# Side-chain substitutions in a minibinder for an ABC transporter permease

The target is an ABC transporter permease from Chryseobacterium, possibly a single domain of it.

Target sequence: MEIREGSIIDIRNFLPHREPMLMVDSILELTTEKVTTTFKILENNIFVHNNELAEVGLIENLAQTCSSITGQNFFKDTHIEVQIIGFITNIKKIEILSLPKVGNTIISQATLLSQFENICNILCEASSNNELLIKAEITLFIQELKY

Starting minibinder: GKSEREQLVEALIEKGFYFEPEILELLIEAVEKKGDPEVIEKIKKAMKKKIESSDDEKVRRIFREMLRIKLKALKERIPDPEFDKVIEELLKAL

Predicted starting complex, target first:
């Protein structure tokens, strides 16, 4: 399943996350190995302090972005809402270059490097205003939300 | 209807799903057992194991701060004096 450029899919169809933990707005592009998302930083976001998004907010945005790659398998049955959540088990090669501010929009990209069962290794980066904010290699454990 | 404790457990499940399942289940157990010290110690151990799962000091700091923010957010969304005590004890351990 592949989403053409210009298509916008609400992330709530792919992930169970809701406020206050929702850190992705929409999926802009999606292939079997890659996903691109967008997220606008609002003042009331739980990861915002002094008009700035904390490092952990970037990590949560990347984790939710990465989880969307696995979620597409459940979405391809057309009428089934995705009930999957990814838990970060490891972060490698992390480079945090800057932190974005309230009002900025984050564009995040995740590329699946490998997957075995419920464990995924994913290369991730996020940018704002065409400037790189963070890049990292994230290991996720993917689990279907039971509740 | 539902008891105050039952309502708290339901709220925790609804708003706590972003915790790892082991931690979420222990938080629910702590509510059900009125802050049993043995359960609270299990939560502290699970949090410490998560933080120490990385050899990278920056990653450990990120995991610690993620847990701190999640606990603070949960406390604010579930205003209950007994639950507040559990969360405050967990925050002190971080």
């Amino acid at each position: 399943m592949e989403i053409r450029e210009g298509s916008i899919i609400d992330i709530r169809n792919f992930l169970p996350h809701r406020e206050p933990m929702l850190m992705v707005d929409s999926i802009l592009e999606l292939t079997t190995e890659k996903v691109t998302t967008t997220f606008k930083i609002l003042e009331n976001n739980i990861f915002v302090h002094n008009n700035e998004l904390a490092e952990v907010g970037l990590i949560e945005n990347l984790a939710q972005t990465c989880s969307s790659i696995t979620g597409q398998n459940f979405f391809k049955d057309t009428h089934i809402e995705v009930q999957i959540i990814g838990f970060i088990t490891n972060i490698k090669k992390i480079e945090i270059l800057s932190l974005p501010k309230v009002g900025n929009t984050i564009i995040s990209q995740a590329t699946l490097l490998s997957q075995f069962e419920n464990i995924c290794n994913i290369l991730c980066e996020a940018s704002s205003n065409n400037e790189l904010l963070i890049k990292a290699e994230i290991t996720l454990f993917i689990q279907e939300l039971k509740y | 209807g539902k008891s105050e404790r039952e309502q708290l457990v339901e709220a925790l499940i609804e708003k706590g799903f972003y915790f790892e399942p082991e931690i979420l289940e222990l938080l629910i157990e702590a509510v059900e057992k009125k802050g049993d010290p043995e359960v609270i110690e299990k939560i502290k151990k699970a949090m410490k194991k998560k933080i120490e799962s990385s050899d990278d000091e920056k990653v450990r700091r990120i995991f610690r701060e993620m847990l701190r923010i999640k606990l603070k957010a949960l406390k604010e969304r579930i205003p209950d004096p007994e639950f507040d005590k559990v969360i405050e004890e967990l925050l002190k351990a971080l």

All structures and binding outcomes here are computed, not measured.

## Arg61 to Lys, Met66 to Lys, Ile69 to Arg

Problem: In the binder's helix 4, Arg61 forms a salt bridge with target Glu55, Met66 rests against target Phe47, Val56, Ile59 and Glu60, and Ile69 meets target Ile46 and Phe47. How does this mutant compare with the template, the best design so far?

Solution: It is a far poorer predicted binder, with no reliable pose. Placing charges against a mostly nonpolar patch is a likely cause. The starting design remains the template.

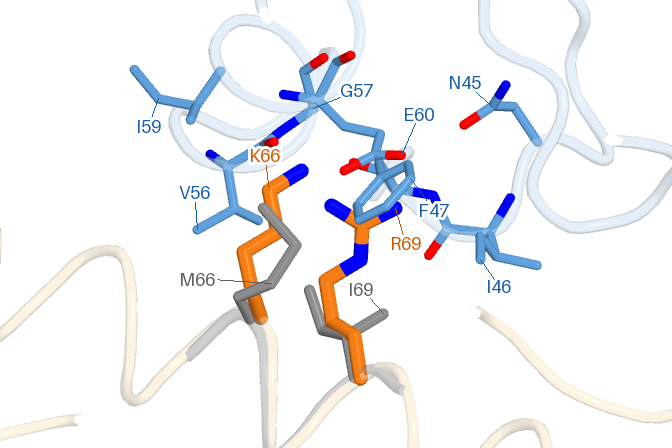
Met66 to Lys and Ile69 to Arg, laid onto the template's pose near target Phe47, Val56 and Ile59, with old side chains gray, new ones orange and target residues blue. Each close-up shows one of several predicted models, with close polar atoms joined by dashes; the text counts only contacts that most of the models share.

## Phe19 to Leu, Glu20 to Leu, Ile62 to Thr, Ala73 to Leu

Problem: Binder loop residues Phe19 and Glu20 border target Phe87, the former only lightly. In helix 4, Ile62 contacts target Ile59 and Ala73 grazes target Ile46. What happens?

Solution: The calculation strongly disfavors the mutant. Leu73 reaches target Pro20 and Thr62 keeps its partner, but both loop leucines merely brush the target. Binder Phe17 leaves target Ile85 and Leu145, and the Glu55 salt bridge goes. These losses may outweigh new polar contacts from binder Lys50 and Lys70.

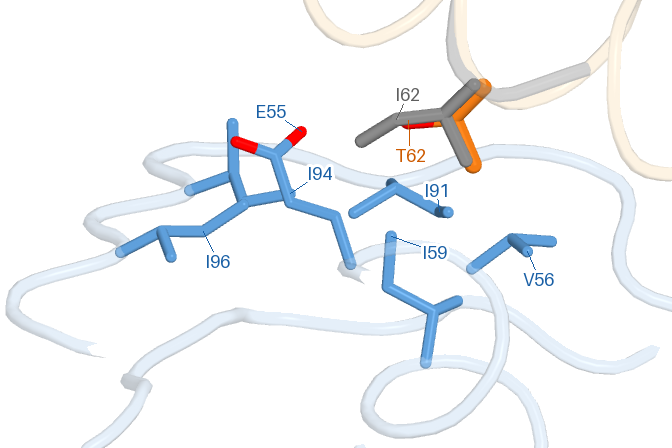
Ile62 to Thr beside target Val56, Ile59 and Ile91.

## Ile13 to Val, Tyr18 to His, Glu20 to Ser, Lys50 to Tyr

Problem: The binder's Ile13 (helix 1) touches target Tyr147, while loop residues Tyr18 and Glu20 touch target Met21 and Phe87 respectively. Lys50 (helix 3) hydrogen-bonds to the target's Ile88 backbone. How does the mutant fare?

Solution: It is superior by the score and becomes the template. The pose shifts, seating Val13 against target Pro16, Gln83 and Ile85. His18 lies against target Ile85 and Phe87, Tyr50 retains the Ile88 bond, and Ser20 makes little contact. Backbone-to-backbone hydrogen bonds now join His18 to target Ile88 and binder Glu14 to target Arg18. Satisfying these main-chain groups plausibly helps, though no substitution can be credited alone.

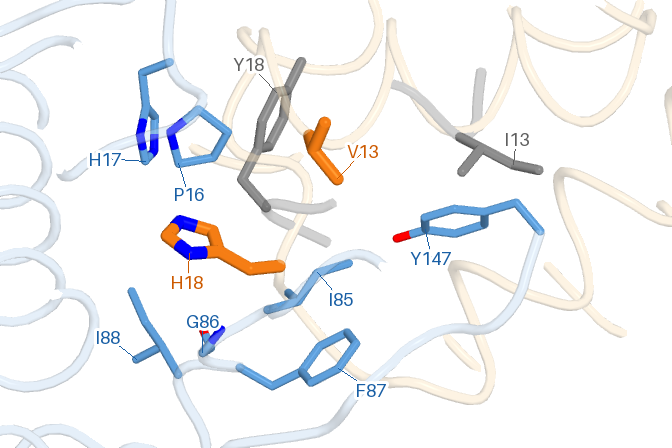
Tyr18 to His and Ile13 to Val near target Pro16, Ile85, Phe87 and Ile88, with the old binder laid onto the new pose.

## Val13 to Trp, Pro21 to Thr, Ser54 to Glu

Problem: Binder Val13 sits on target Pro16, Gln83 and Ile85, and Pro21 (helix 2) on target Phe87, Phe141 and Gln143. Loop residue Ser54 skims target Asn90. What is the effect?

Solution: The mutant is a poorer predicted binder. Trp13 trades target Gln83 for Phe87 and Leu145, Thr21 loses Gln143, and Glu54 settles against Asn90. Helix 4 even gains packing, so the contacts do not readily explain the decline.

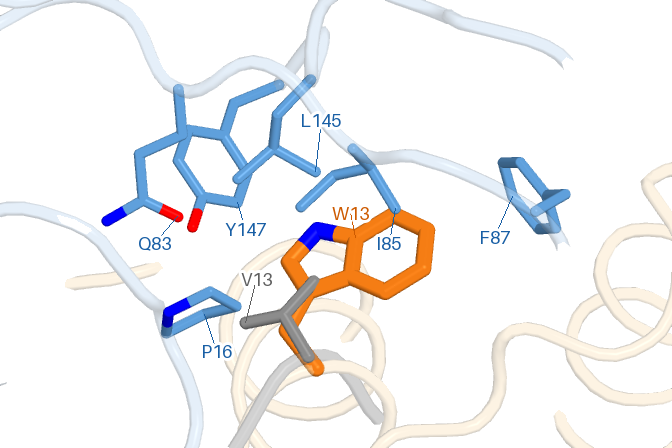
Val13 to Trp among target Pro16, Ile85, Phe87 and Leu145.

## Val9 to Phe, Phe19 to Trp, Pro21 to Ile

Problem: Binder Val9 (helix 1) contacts target Tyr147, Phe19 brushes target Phe87 and Ile88, and Pro21 meets target Phe87, Phe141 and Gln143. How do larger side chains fare?

Solution: By the score, the mutant is far inferior. Phe9 moves to target Leu145, Ile21 keeps only Phe87, and Trp19 remains peripheral. The added bulk may drive the accompanying pose shift, in which binder His18 loses its backbone bond to target Ile88.

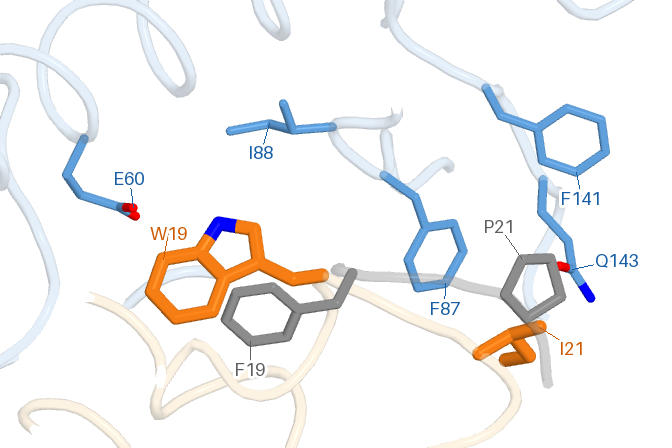
Pro21 to Ile and Phe19 to Trp near target Phe87, Ile88 and Phe141.

## Glu6 to Ile, Ser20 to Tyr, Arg61 to Trp, Phe63 to Tyr

Problem: Binder Glu6 (helix 1) leans on target Tyr147, and Ser20 grazes target Phe87. In helix 4, Arg61 pairs with target Glu55 and Phe63 contacts target Asn90 and Ile91. What does the calculation say?

Solution: It heavily disfavors this mutant. Ile6 has no stable partner, Tyr20 adds little, and Tyr63 keeps only Ile91. Trp61 lies on target Val56 but cannot form a salt bridge. Losing that bridge and the binder's His18 backbone bond probably contributes.

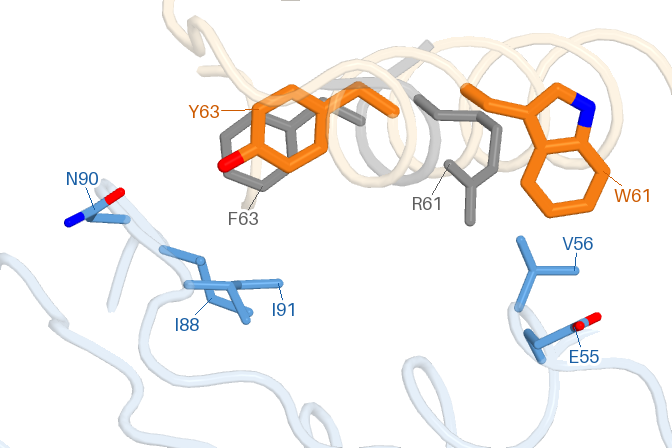
Phe63 to Tyr and Arg61 to Trp near target Glu55, Val56 and Ile91.

## Glu6 to Gly, Glu25 to Asn, Val59 to Ile

Problem: Binder Glu6 contacts target Tyr147, Glu25 (helix 2) brushes target Leu145, and Val59 (helix 4) rests on target Ile91. Where does this mutant rank?

Solution: It is a much poorer predicted binder. Gly6 scarcely reaches Tyr147, Asn25 disengages, and Ile59 switches to target Ile94. Binder Val13 and Pro21 also lose some packing. Glycine and asparagine suit helices less well than glutamate, which may loosen this side of the binder.

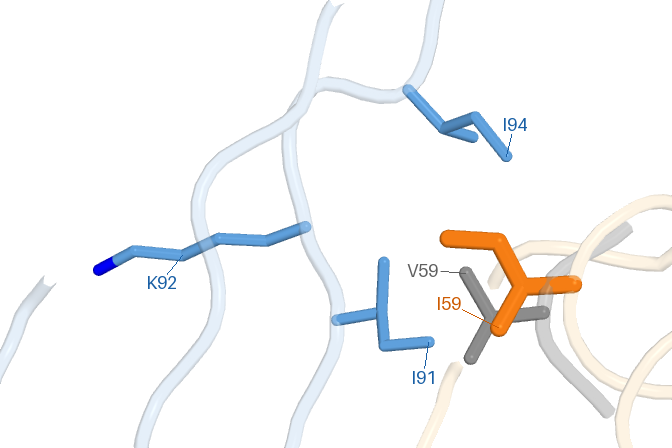
Val59 to Ile beside target Ile91 and Ile94.

## Pro21 to Ala, Leu24 to Ala, Arg77 to Ala

Problem: In the binder's helix 2, Pro21 contacts target Phe87, Phe141 and Gln143, and Leu24 contacts target Phe87 and Leu145. Arg77 (helix 4) has no consistent partner. What do the alanines do?

Solution: The calculation favors the mutant, which becomes the template. Ala21 keeps Phe87, Ala24 keeps Leu145, and Ala77 stays free. Binder Glu25 now rests on target Leu145, while binder Arg5 lies against target Tyr147 and hydrogen-bonds to the Lys146 backbone. Smaller side chains may let the helices settle closer, though their separate effects are unknown.

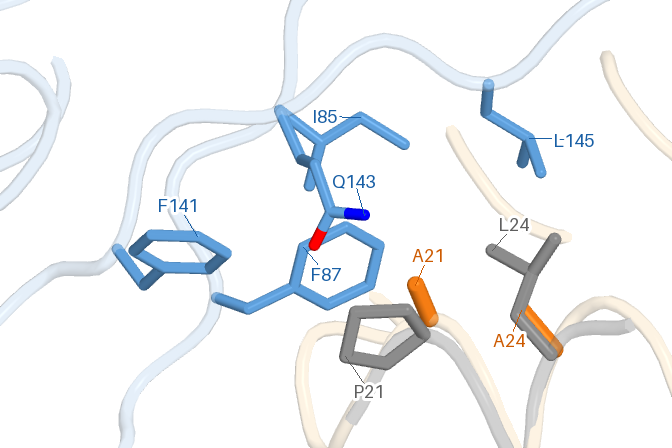
Pro21 to Ala and Leu24 to Ala facing target Phe87, Gln143 and Leu145.

## Val9 to Asp, Gly16 to His, Ala21 to Met

Problem: Binder Val9 sits against target Leu145 and Tyr147, loop residue Gly16 skims target His17, and Ala21 faces target Phe87. What follows?

Solution: The mutant is far inferior by the score and finds no dependable pose. Aspartate is ill suited to a nonpolar contact, and methionine may crowd Phe87.

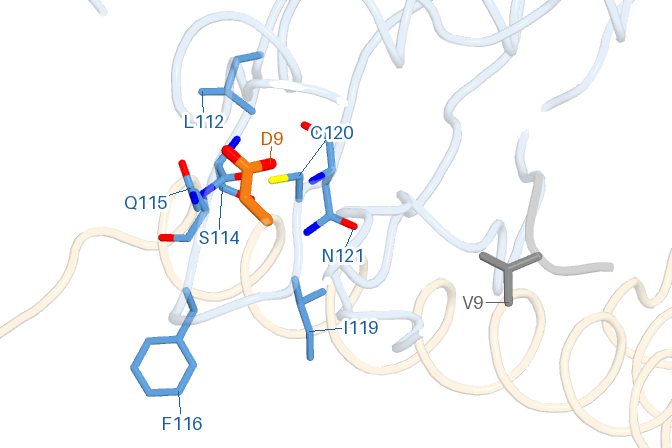
Val9 to Asp, laid onto the template's pose, with target Leu112, Phe116 and Ile119.

## Glu6 to Gln, Ala21 to Ser, Phe63 to Ala

Problem: Binder Glu6, Ala21 and Phe63 contact target Tyr147, Phe87 and Ile91 respectively. How does the mutant compare?

Solution: It is disfavored by the calculation. Gln6 and Ser21 keep their partners, and Ser21 adds a hydrogen bond to target Gln143. Ala63, however, no longer holds Ile91, and that lost hydrophobic packing is a plausible cost.

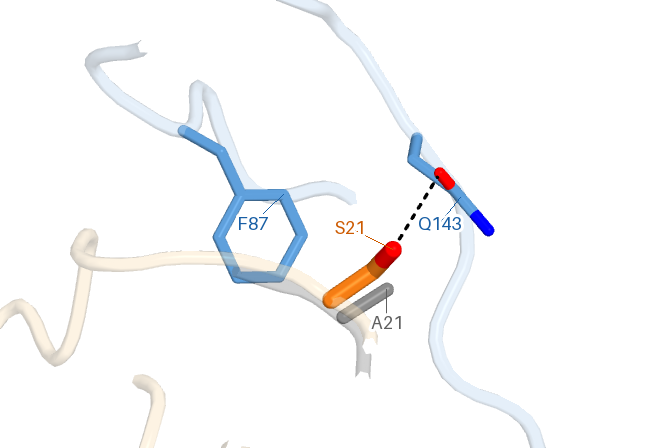
Ala21 to Ser beside target Phe87 and Gln143.

## Val9 to Ile, Leu12 to Asp, Glu14 to Gln, Lys70 to Leu

Problem: In the binder's helix 1, Val9 contacts target Leu145 and Tyr147, Leu12 grazes Leu145, and Glu14 lies against target Arg18, bonded backbone to backbone. Lys70 (helix 4) touches target Met21 and forms a salt bridge with Glu60. What is the outcome?

Solution: A far poorer predicted binder results, without a credible pose. Leucine cannot pair with Glu60, and the charge on Asp12 may disturb the binder's own packing.

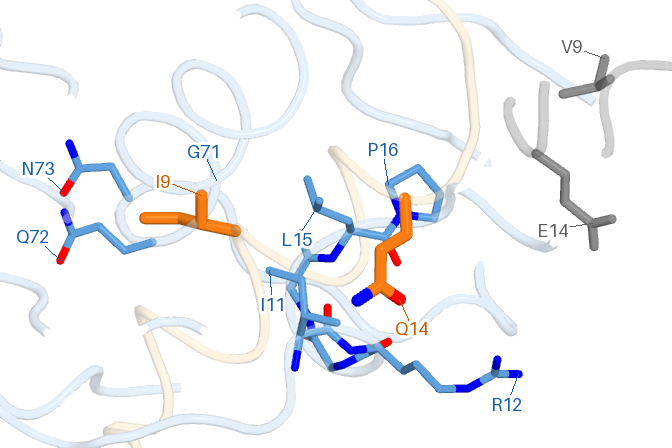
Val9 to Ile and Glu14 to Gln, laid onto the template's pose, with target Arg12, Phe14 and Pro16.

## Ala24 to Lys, Lys70 to Leu, Ala73 to Gly

Problem: Binder Ala24 touches target Leu145, Lys70 engages target Met21 and Glu60, and Ala73 brushes Met21. How does this combination perform?

Solution: It is markedly inferior by the score. Lys24 turns to target Phe87, while Leu70 and Gly73 make no lasting contact. Binder His18 gains a hydrogen bond to target Glu60, apparently too little to offset the missing salt bridge and weakened contacts with target Leu145, Lys146 and Tyr147.

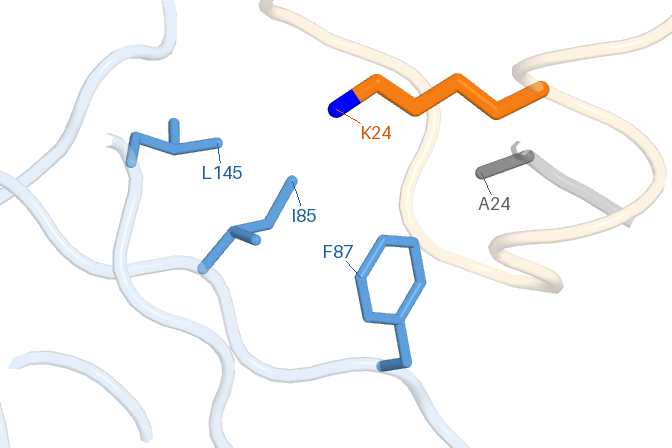
Ala24 to Lys near target Ile85, Phe87 and Leu145.

## Arg5 to Phe, Glu14 to Arg, Ile69 to Ala

Problem: Binder Arg5 (helix 1) hydrogen-bonds to the target's Lys146 and Tyr147 backbone, Glu14 engages target Arg18, and Ile69 rests on target Phe47. What changes?

Solution: The calculation strongly disfavors the mutant. Ala69 still touches Phe47, but the pose shifts, and binder positions 5, 6, 9 and 14 lose their hold. Phenylalanine cannot replace arginine's side-chain hydrogen bonds, and Arg14 may repel target Arg18.

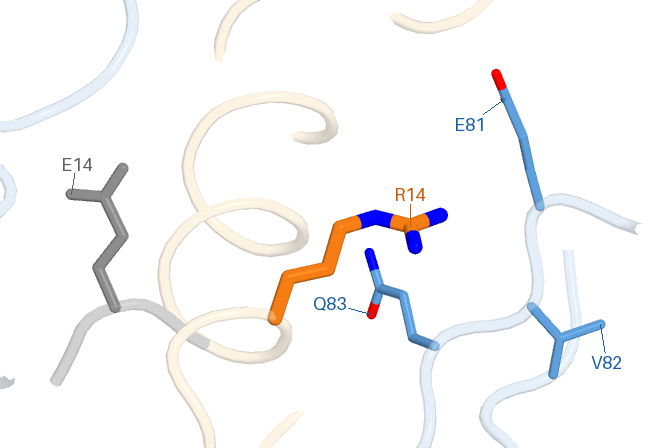
Glu14 to Arg with target Glu81, Val82 and Gln83, the old binder laid onto the new pose.

## Leu12 to Glu, Ala24 to Gly, Glu65 to Asp

Problem: Binder Leu12 and Ala24 border target Leu145, the former lightly, and Glu65 (helix 4) contacts target Val56. How does the mutant rank?

Solution: It is a much poorer predicted binder whose placement is uncertain. Charge at position 12 may again disrupt packing, and glycine and aspartate tend to weaken helices.

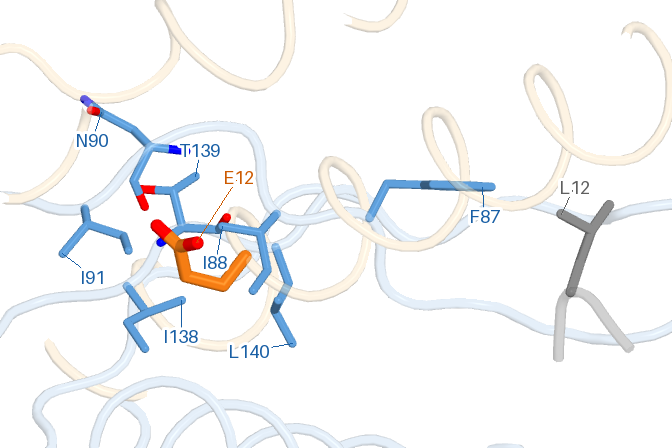
Leu12 to Glu, laid onto the template's pose, with target Phe87, Ile88 and Ile91.

## Glu10 to Arg, Leu12 to Lys, Ile62 to Pro

Problem: Binder Glu10 (helix 1) and Leu12 graze target Tyr147 and Leu145 respectively, and Ile62 sits on target Ile59. What is predicted?

Solution: The mutant is far inferior by the score, and no trustworthy pose emerges. Proline probably distorts helix 4. Every mutant with a charge at position 12 lacks a reliable pose, though each carries other substitutions.

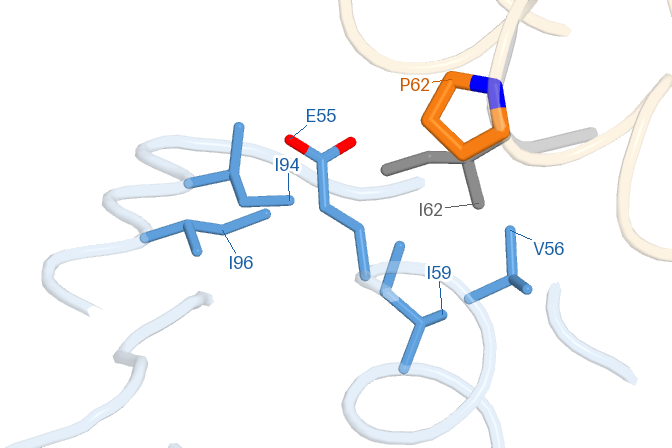
Ile62 to Pro near target Val56, Ile59 and Ile94.

## What the target wants from a binder

The best design carries Ile13 to Val, Tyr18 to His, Glu20 to Ser, Pro21 to Ala, Leu24 to Ala, Lys50 to Tyr and Arg77 to Ala. It is a better predicted binder than the start, with a confidently modelled interface.

Final sequence: GKSEREQLVEALVEKGFHFSAEIAELLIEAVEKKGDPEVIEKIKKAMKKYIESSDDEKVRRIFREMLRIKLKALKEAIPDPEFDKVIEELLKAL

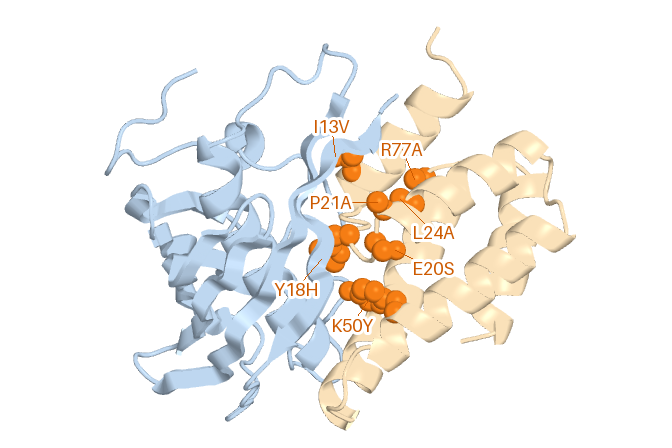
The final complex, with the target pale blue, the binder pale orange and side chains that differ from the start as orange spheres.

The predictions favor compact binder side chains along the target's Ile85, Phe87, Leu145 and Tyr147: valine at 9 and 13, and alanine at 21 and 24. They also favor hydrogen bonds to the target's backbone, from binder Arg5 to Lys146 and Tyr147, from the Glu14 main chain to Arg18, and from the His18 main chain and Tyr50 to Ile88.

On helix 4, they favor nonpolar Val59, Ile62, Phe63, Met66 and Ile69 covering target Phe47, Val56, Ile59 and Ile91, flanked by binder Lys58 and Lys70 pairing with target Glu55 and Glu60.

Because substitutions always come in groups, the cautions are inferences. The predictions argue against bulk at binder positions 9, 13 and 21, charge at 9, 12, 66 or 69, losing Lys70, and introducing glycine or proline within helices.